A glycine in a short loop between two helices marked the site on the target, the ARS-binding protein 1 N-terminal domain-containing protein from Phytophthora parasitica. Having no side chain, it left its backbone open to the binder, an antibody Fv.

Target sequence: MPASRLAKTMSEKKEVVTWIEQHGEAPARAATFFQNERGWKISAAQVCYWWKQRDAIKKTPVSNLRLKGAGASRA

Starting design: VH: QVQLVQSGAEVKKPGSSVKVSCKASGGSFSDYPIHWVRQAPGQGLEYLGYINPGDGRTNYNEKFKGRVTITADKSTSTAYMELSSLRSEDTAVYYCARRRYEGDSGGEDYWGQGTMVTVSS VL: DVVMTQSPLSLPVTLGQPASISCRSSQSLLSLFGITYFYWFQQRPGQSPRRLIYKVSNRASGVPDRFSGSGSGTDFTLKISRVEAEDVGVYYCMQEVNLPYTFGQGTKLEIK

Here is the predicted structure of the unmutated complex.
């Protein structure tokens, strides 16, 4: 897989794992949530696996993107 | 159709403990976290924490660390919140709630009717 | 903890007139991928709270369209286009960006 796809994938995994921790939800519910909110093509099985690997996922560096705290910059 | 029914009002002395129950019906108990929130008389809402009944995960507001314990009994579909070392400022209505996160429907939470806990000497 | 600050805390309104409630957070409520975890709750007298608006601007099921939410980042507004008697109660903003979840102080809406 291209390196840029892997970097995006890791950032998405981190968000999903964080969401599960913060909301106390089952991992399968996170799959449904991000499918509906983002149109992501992720399965409950994938998310369950990410959850099992959550310590490693949280520690893995992400080489891209600073995220802005405000909404969309000036339109 | 989900319903959350809480135990009745309690009067407690300072230094004692209270355990409030929240019985769920009309839905899968293990599929959703149960959250606890309180409201002192005439005051706003304050978050206590949650439990996921499916795997037993809990998270507590640090303000109450060491005094709050949230448990669940899957066989009775009942969550419990226990608050120890009670003080007068713990006088409040205690609510359980089951959060429903949207992505495909309108947002509705299911809330218990509330349990008044009065702490007085 | 994220501090949520509402204004005004007391809001007397004439029946049929508009009302506006503001809420500010001590930090941005925008998540990594553009989801803003900001909510409005309504608590009618003697009742449990109910979710009114989710994710800034989406009305919860059964909420009349006279209620609307807006805002971004740290600055959010709830508007009621025409206040009705059933709208009496206390309104709370709430964030789900970080645990513990936190609420604003509440705005008591009354008919004058």
């Amino acid at each position: 897989m291209p390196a840029s796809r892997l970097a995006k994938t890791m950032s998405e995994k981190k968000e999903v794992v964080t969401w599960i921790e913060q909301h106390g939800e089952a991992p399968a519910r996170a799959a449904t949530f991000f499918q509906n909110e983002r149109g992501w093509k992720i399965s409950a099985a994938q998310v369950c696996y990410w959850w099992k690997q959550r310590d490693a996922i949280k520690k893995t560096p992400v080489s891209n993107l600073r995220l802005k705290g405000a909404g969309a910059s000036r339109a | 159709q989900v319903q959350l029914v809480q135990s009745g009002a309690e009067v407690k002395k300072p230094g004692s403990s209270v355990k409030v129950s929240c019985k769920a019906s009309g839905g899968s108990f293990s599929d959703y976290p149960i959250h606890w929130v309180r409201q002192a008389p005439g005051q706003g809402l304050e978050y206590l924490g949650y439990i996921n009944p499916g795997d037993g995960r809990t998270n507590y507001n640090e303000k109450f660390k060491g005094r709050v314990t949230i448990t669940a009994d899957k066989s009775t579909s009942t969550a419990y919140m226990e608050l120890s070392s009670l003080r007068s400022e713990d006088t409040a209505v205690y609510y359980c709630a089951r959060r429903r996160y949207e992505g495909d429907s309108g947002g509705e939470d299911y809330w218990g009717q509330g349990t008044m806990v009065t702490v007085s000497s | 903890d994220v501090v949520m600050t509402q204004s005004p805390l007391s809001l007397p309104v004439t029946l049929g007139q508009p009302a506006s409630i503001s809420c500010r957070s001590s930090q941005s409520l925008l998540s990594l991928f553009g989801i803003t975890y900001f909510y409005w709750f309504q608590q009618r007298p003697g009742q449990s709270p109910r979710r009114l608006i989710y994710k800034v601007s989406n009305r919860a099921s059964g909420v009349p369209d006279r209620f609307s939410g807006s805002g971004s980042g740290t600055d959010f507004t709830l508007k009621i286009s025409r206040v009705e008697a059933e709208d009496v109660g206390v309104y709370y903003c709430m964030q789900e960006v970080n645990l513990p979840y936190t609420f604003g102080q509440g705005t008591k809406l009354e008919i004058k």

Binder residues are labelled heavy or light and numbered sequentially along each chain. All structures and effects came from computation, and none was measured by experiment. Each round was compared with the baseline, the best design up to that point.

Round 1 combined histidine in place of heavy Pro33 with histidine in place of light Ser31. The proline had rested against target Gly24 and Glu25, while the serine had grazed target Glu15. With both replacements, predicted affinity fell sharply. No reliable pose emerged. Histidine may have crowded the target loop, but the two effects could not be separated.

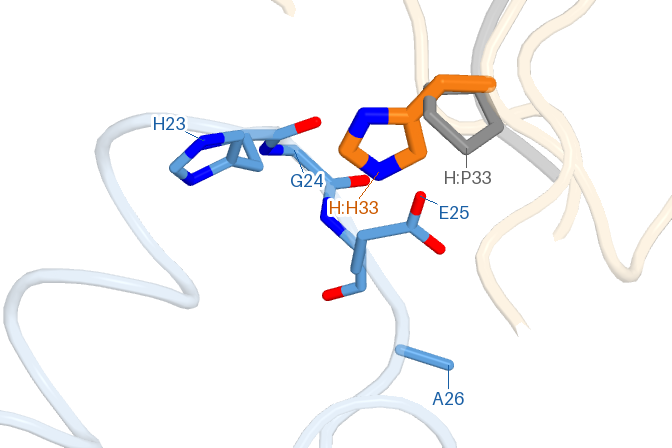
Histidine (orange) in place of heavy Pro33 (gray), with target His23, Gly24, Glu25 and Ala26 (blue). Dashes in these pictures mark polar contacts in a single prediction; only those that persist from model to model count as bonds in the text.

Round 2 put serine in place of heavy Gly103, which had lightly touched target Asn36 and Glu37. Carrying it, the binder formed a modelled interaction that roughly matched the baseline's. The serine made no lasting contact, suggesting that those touches had contributed little. It was not retained.

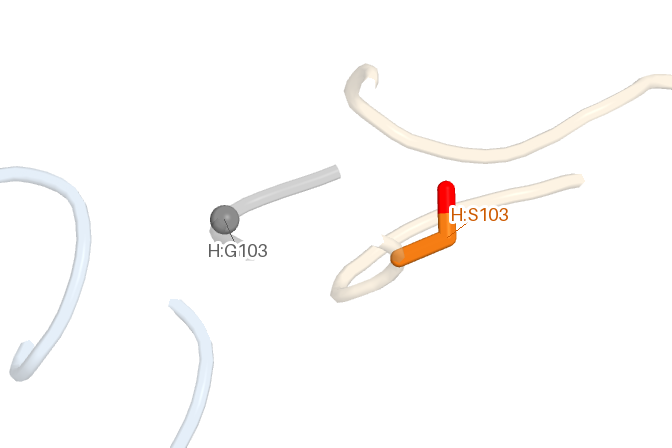
Serine in place of heavy Gly103.

Round 3 tested glycine in place of heavy Glu102, at the fringe of target Phe33 and Glu37. The replacement was expected to leave the complex about as stable, and the baseline stood. Glycine had no steady partner, while light Tyr37 gained contact with target Phe33. The glutamate appeared dispensable.

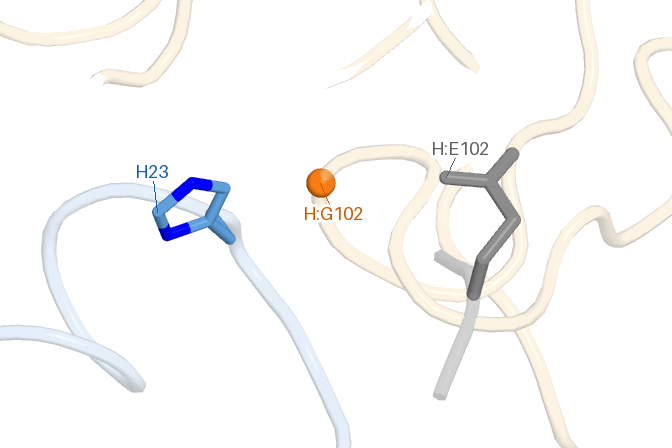
Glycine in place of heavy Glu102, with target His23.

Round 4 paired proline in place of heavy Asn52 with glycine in place of light Tyr37. The asparagine had hydrogen-bonded to the backbone of target Gly24, and the tyrosine had lain against target Trp19 and His23. Computed affinity dropped steeply, and the binder could not be placed with confidence. Proline cannot donate a hydrogen bond and glycine has no ring to pack, so either could have been responsible.

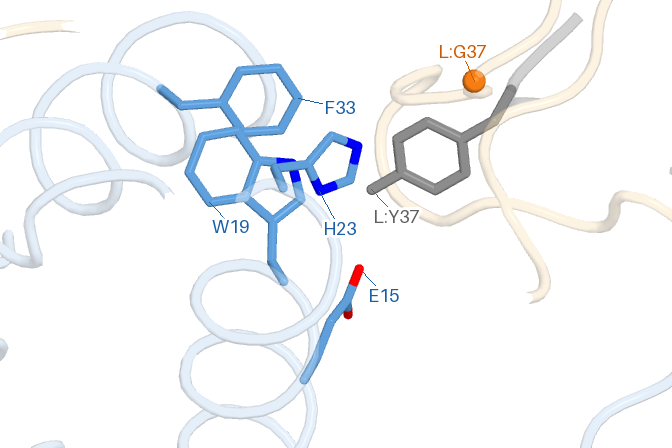
Glycine in place of light Tyr37, with target Glu15, Trp19, His23 and Phe33.

Round 5 introduced serine in place of light Glu96, a hydrogen-bond partner of target His23. The predicted interaction was stronger than the baseline's, and the serine was carried forward. It kept the bond, while light Tyr37 reached target Phe33 and heavy Asp104 came near the like-charged target Glu37. A small hydroxyl probably satisfied the histidine without the cost of burying a charge.

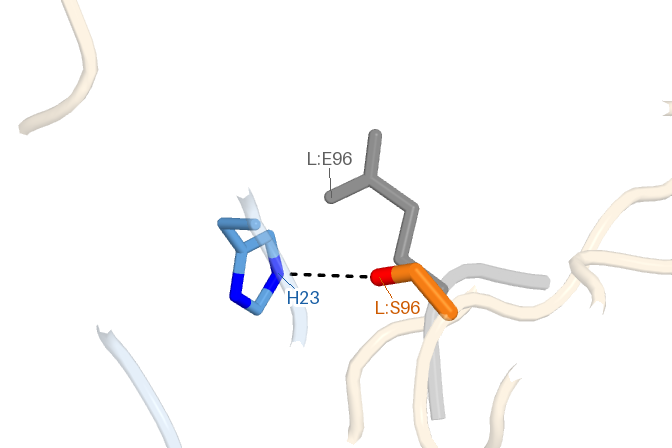
Serine in place of light Glu96, with target His23.

Round 6 combined lysine in place of heavy Tyr32 with arginine in place of light Ile35. The old residues had leaned on target Arg29 and Phe33, respectively. The pair was expected to weaken the complex. The lysine formed a salt bridge with target Glu25 but lay near target Arg29, and the arginine bonded to the backbone of target Glu37 but approached target Arg38. Repulsion and lost packing plausibly outweighed the new bonds.

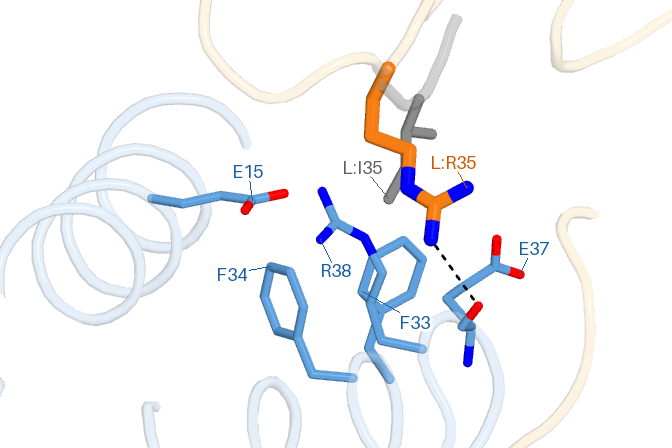
Arginine in place of light Ile35, with target Phe33, Glu37 and Arg38.

Round 7 put threonine in place of heavy Arg57, which had hydrogen-bonded to the backbone of target Glu25 and lain against target Trp51. With threonine, predicted affinity fell far below the baseline's. The new side chain only brushed target Trp51 and Arg54, and the pose shifted. Heavy Asp55 gained a bond to target Trp51, but light Phe33 lost its bond to target Arg38, and light Tyr37 left target Trp19 and Phe33. The long arginine seemed to help orient the whole binder.

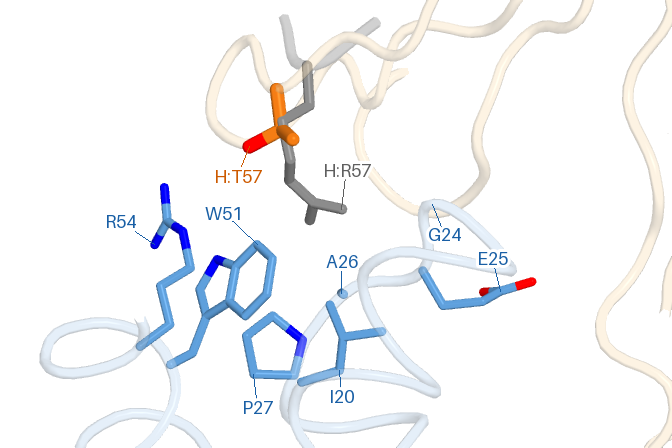
Threonine in place of heavy Arg57, with target Glu25, Trp51 and Arg54.

Round 8 joined histidine in place of heavy Pro33 with aspartate in place of light Tyr37. The proline had covered target Gly24 and Glu25, and the tyrosine target Trp19, His23 and Phe33. Carrying both, the binder formed a much weaker modelled interaction, with no dependable pose. A carboxylate would suit that aromatic patch poorly, though the histidine may also have contributed.

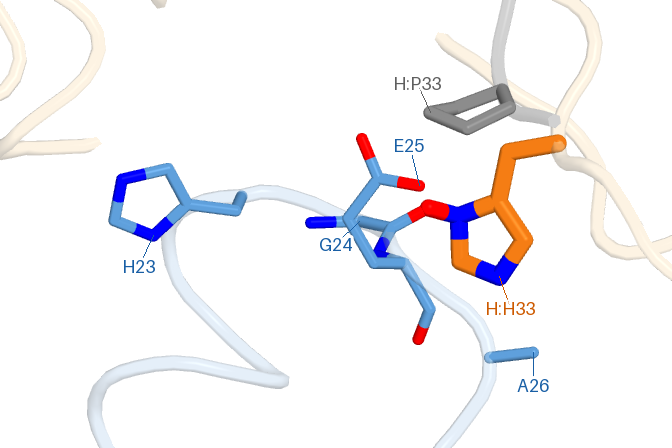
Histidine in place of heavy Pro33, beside target His23 through Ala26.

Round 9 tested aspartate in place of heavy Asn52, the partner of the target Gly24 backbone. This replacement was expected to weaken the complex greatly, and it gave no trustworthy pose. Aspartate has nearly the shape of asparagine but lacks its amide donor, so it probably presented a negative charge to a backbone carbonyl.

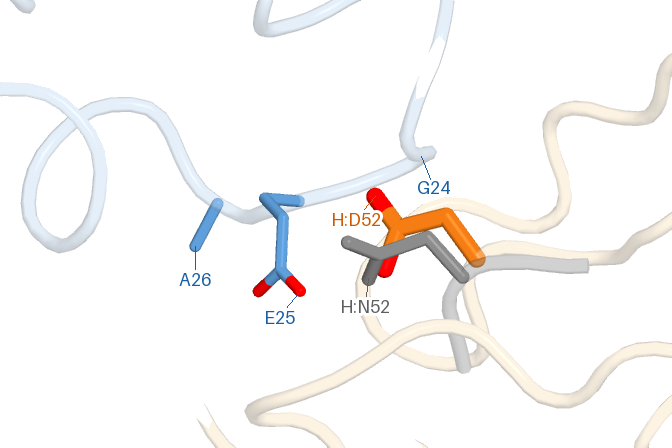
Aspartate in place of heavy Asn52, with target Gly24, Glu25 and Ala26.

Round 10 introduced lysine in place of heavy Arg57, which had spanned the target Glu25 backbone and target Trp51. Computed affinity declined steeply, and the binding geometry was uncertain. Positive charge alone was apparently insufficient. Arginine's flat guanidinium group can donate hydrogen bonds while lying against a ring, a combination that lysine reproduces poorly.

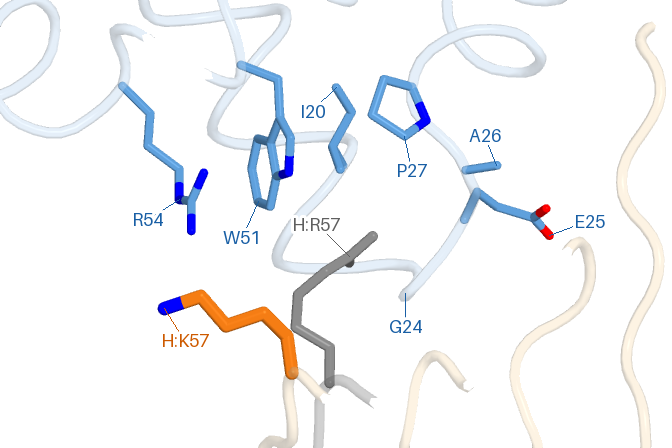
Lysine in place of heavy Arg57, with target Glu25, Pro27 and Trp51.

Round 11 paired isoleucine in place of heavy Arg57 with glutamine in place of light Tyr101. The arginine had engaged target Glu25 and Trp51, and the tyrosine had bonded to the backbone of target Gln22. The predicted interaction was weaker than the baseline's. Glutamine preserved the tyrosine's bond, whereas isoleucine kept only the Trp51 contact. The missing bond to Glu25 was a likely cost, despite new contacts from heavy Tyr50 to target Glu21 and light Tyr39 to target His23, but neither replacement was tested alone.

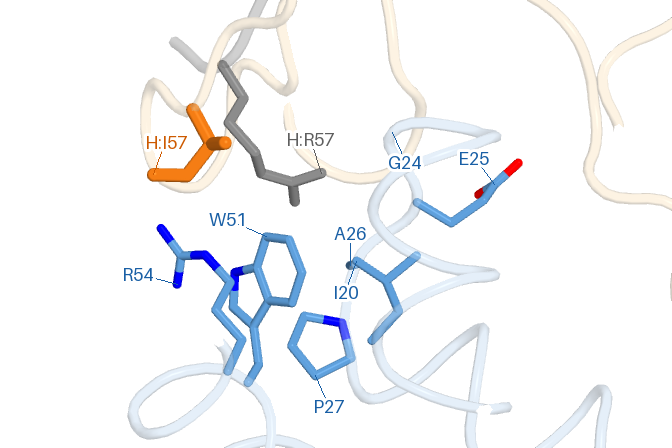
Isoleucine in place of heavy Arg57, with target Ile20, Glu25 and Trp51.

Round 12 put glutamine in place of light Asn98, which had grazed target Gln22. The replacement was expected to strengthen the complex, and it entered the baseline. Its own contact stayed marginal and did not explain the gain, although heavy Asp104 no longer sat near the negative charge of target Glu37.

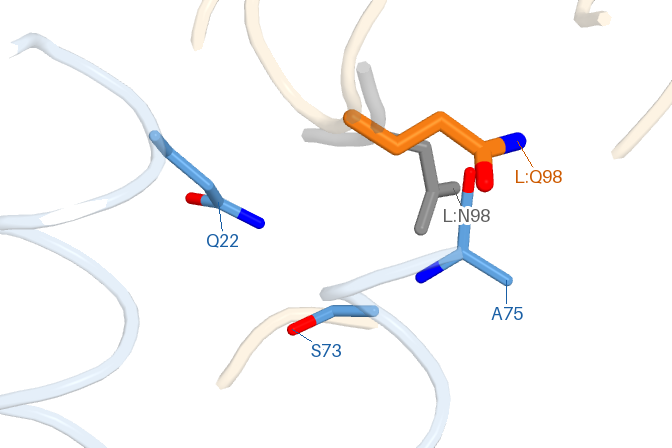
Glutamine in place of light Asn98, with target Gln22, Ser73 and Ala75.

Round 13 tested tryptophan in place of light Phe33, which had rested on target Lys14 and Glu15 and bonded through its backbone to target Arg38. With tryptophan, predicted affinity fell. The larger ring bonded to the target Glu15 backbone and spread over target Thr18, Trp19, Gln22, Phe33 and Phe34. However, the Arg38 bond disappeared, as did packing of heavy Glu102 on target Phe33 and light Lys55 on target Glu37. The added bulk seemingly displaced more useful contacts.

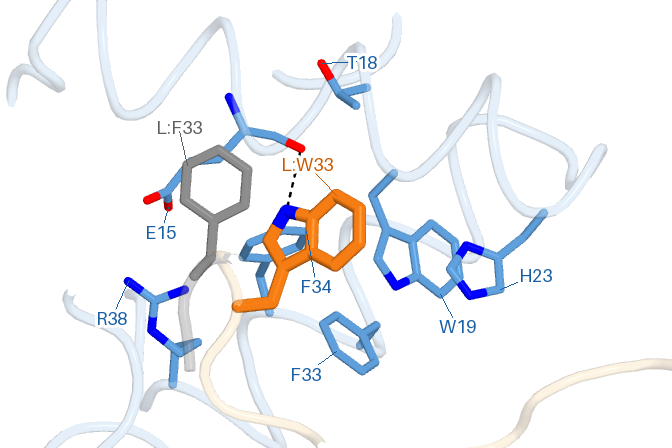
Tryptophan in place of light Phe33, with target Glu15, Trp19, Phe34 and Arg38.

Round 14 combined serine in place of heavy Gly103 with valine in place of light Ile35. The glycine had skimmed target Phe33, Asn36 and Glu37, and the isoleucine had pressed against target Phe33 and Arg38. Carrying both, the binder formed a far weaker modelled interaction. Serine found no steady partner, valine only brushed target Glu37, and heavy Glu102 and light Tyr37 both lost target Phe33. Since the serine had been neutral on an earlier baseline, the shorter valine was the likelier cause.

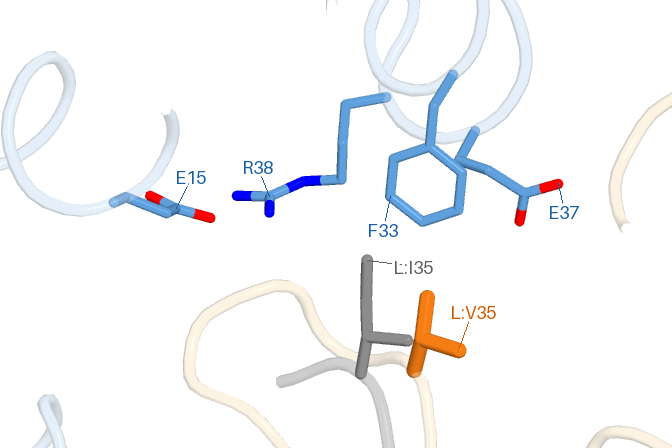
Valine in place of light Ile35, with target Phe33, Glu37 and Arg38.

Round 15 introduced serine in place of heavy Glu102, which in this baseline lay against target Phe33. The replacement was expected to leave binding essentially unchanged, and the baseline was kept. Serine made no persistent contact, so the lost packing was probably worth little.

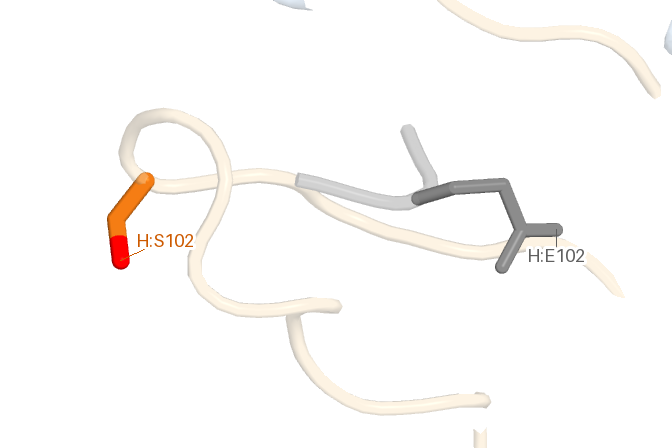
Serine in place of heavy Glu102.

Round 16 put alanine in place of heavy Arg99, a marginal neighbor of target His23 and Glu25. Predicted affinity held about steady, and the alanine was not adopted. It had no regular contact with the target, implying that the arginine had offered little net benefit despite the nearby glutamate.

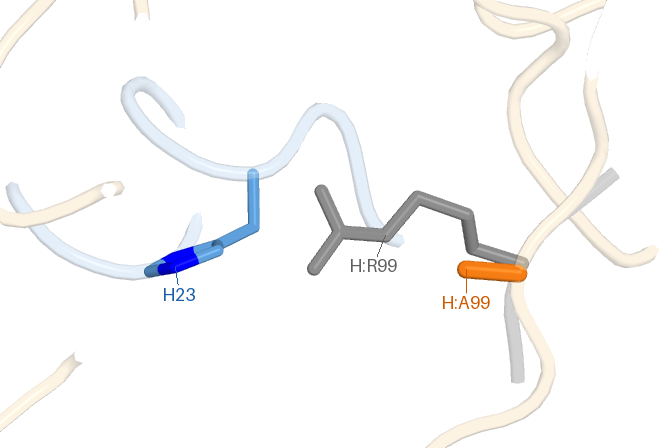
Alanine in place of heavy Arg99, with target His23.

Round 17 tested tyrosine in place of light Lys55, which had formed a salt bridge with target Glu37. The computed interaction was weaker than the baseline's. Tyrosine settled on target Phe33, which heavy Glu102 and light Tyr37 vacated, while light Phe33 gained packing on target Arg38 and Trp40. This rearrangement apparently did not repay the lost charge pair.

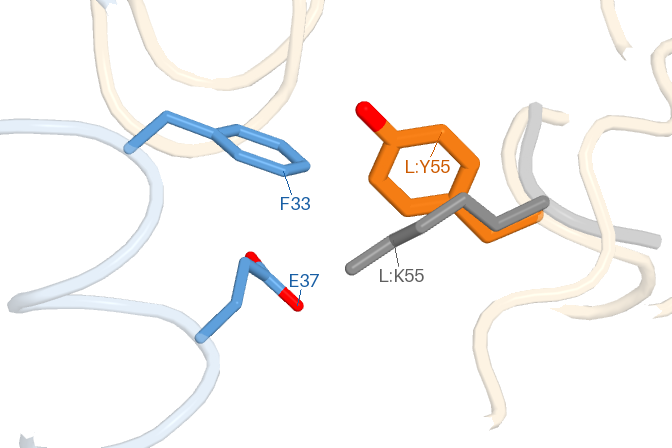
Tyrosine in place of light Lys55, with target Phe33 and Glu37.

Round 18 paired proline in place of heavy Arg99 with serine in place of heavy Glu102. The arginine had grazed target His23 and Glu25, and the glutamate had rested on target Phe33. Together they were expected to strengthen the complex, and both were retained. Proline scarcely met target Glu25 and serine had no steady contact, but heavy Tyr101 gained a hydrogen bond to Glu25 as heavy Tyr32 left target Arg29. Because the serine alone and alanine at heavy position 99 had each been neutral, proline may have reshaped or stiffened CDR-H3, possibly with the serine's help.

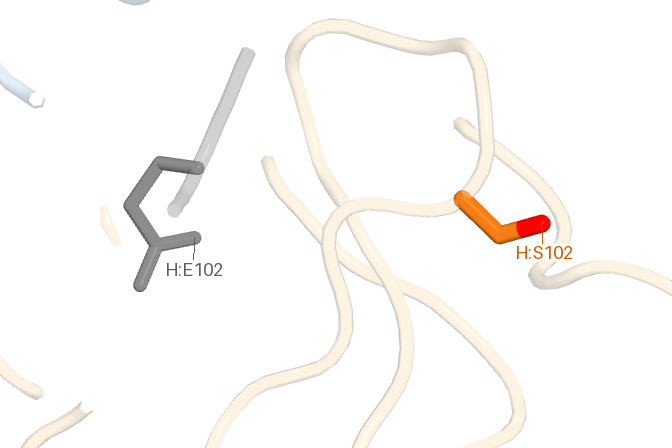
Serine in place of heavy Glu102, one of the paired replacements.

The best design overall came from round 18 and carried light Ser96, light Gln98, heavy Pro99 and heavy Ser102. Its predicted binding was far better than that of the start, and its interface was modelled with moderate confidence.

Final design: VH: QVQLVQSGAEVKKPGSSVKVSCKASGGSFSDYPIHWVRQAPGQGLEYLGYINPGDGRTNYNEKFKGRVTITADKSTSTAYMELSSLRSEDTAVYYCARPRYSGDSGGEDYWGQGTMVTVSS VL: DVVMTQSPLSLPVTLGQPASISCRSSQSLLSLFGITYFYWFQQRPGQSPRRLIYKVSNRASGVPDRFSGSGSGTDFTLKISRVEAEDVGVYYCMQSVQLPYTFGQGTKLEIK

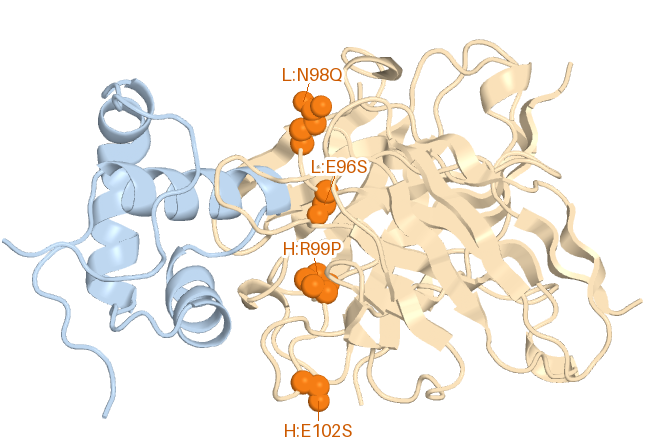
The final complex, with the target pale blue, the binder pale orange and side chains that differ from the start as orange spheres.

The predictions favored a binder that gripped the target's exposed backbone from Glu21 to Glu25. This called for an amide at heavy position 52 and an arginine at heavy position 57 that also reached target Trp51, supported by compact heavy Pro33 and hydrogen bonds from heavy Tyr50 and light Tyr101. On the helical face, they favored aromatic light Tyr37 against target Trp19, His23 and Phe33, the full hydrophobic reach of light Ile35, phenylalanine over tryptophan at light position 33, and positive light Lys55 opposite target Glu37. A small neutral hydroxyl at light position 96 suited target His23, while light Gln98 and the pairing of heavy Pro99 with Ser102 seemed to help indirectly. The predictions argued against an acid facing the target Gly24 backbone, positive charges beside target Arg29 and Arg38, and seemingly conservative replacements that gave up a backbone hydrogen bond or shortened a packing side chain.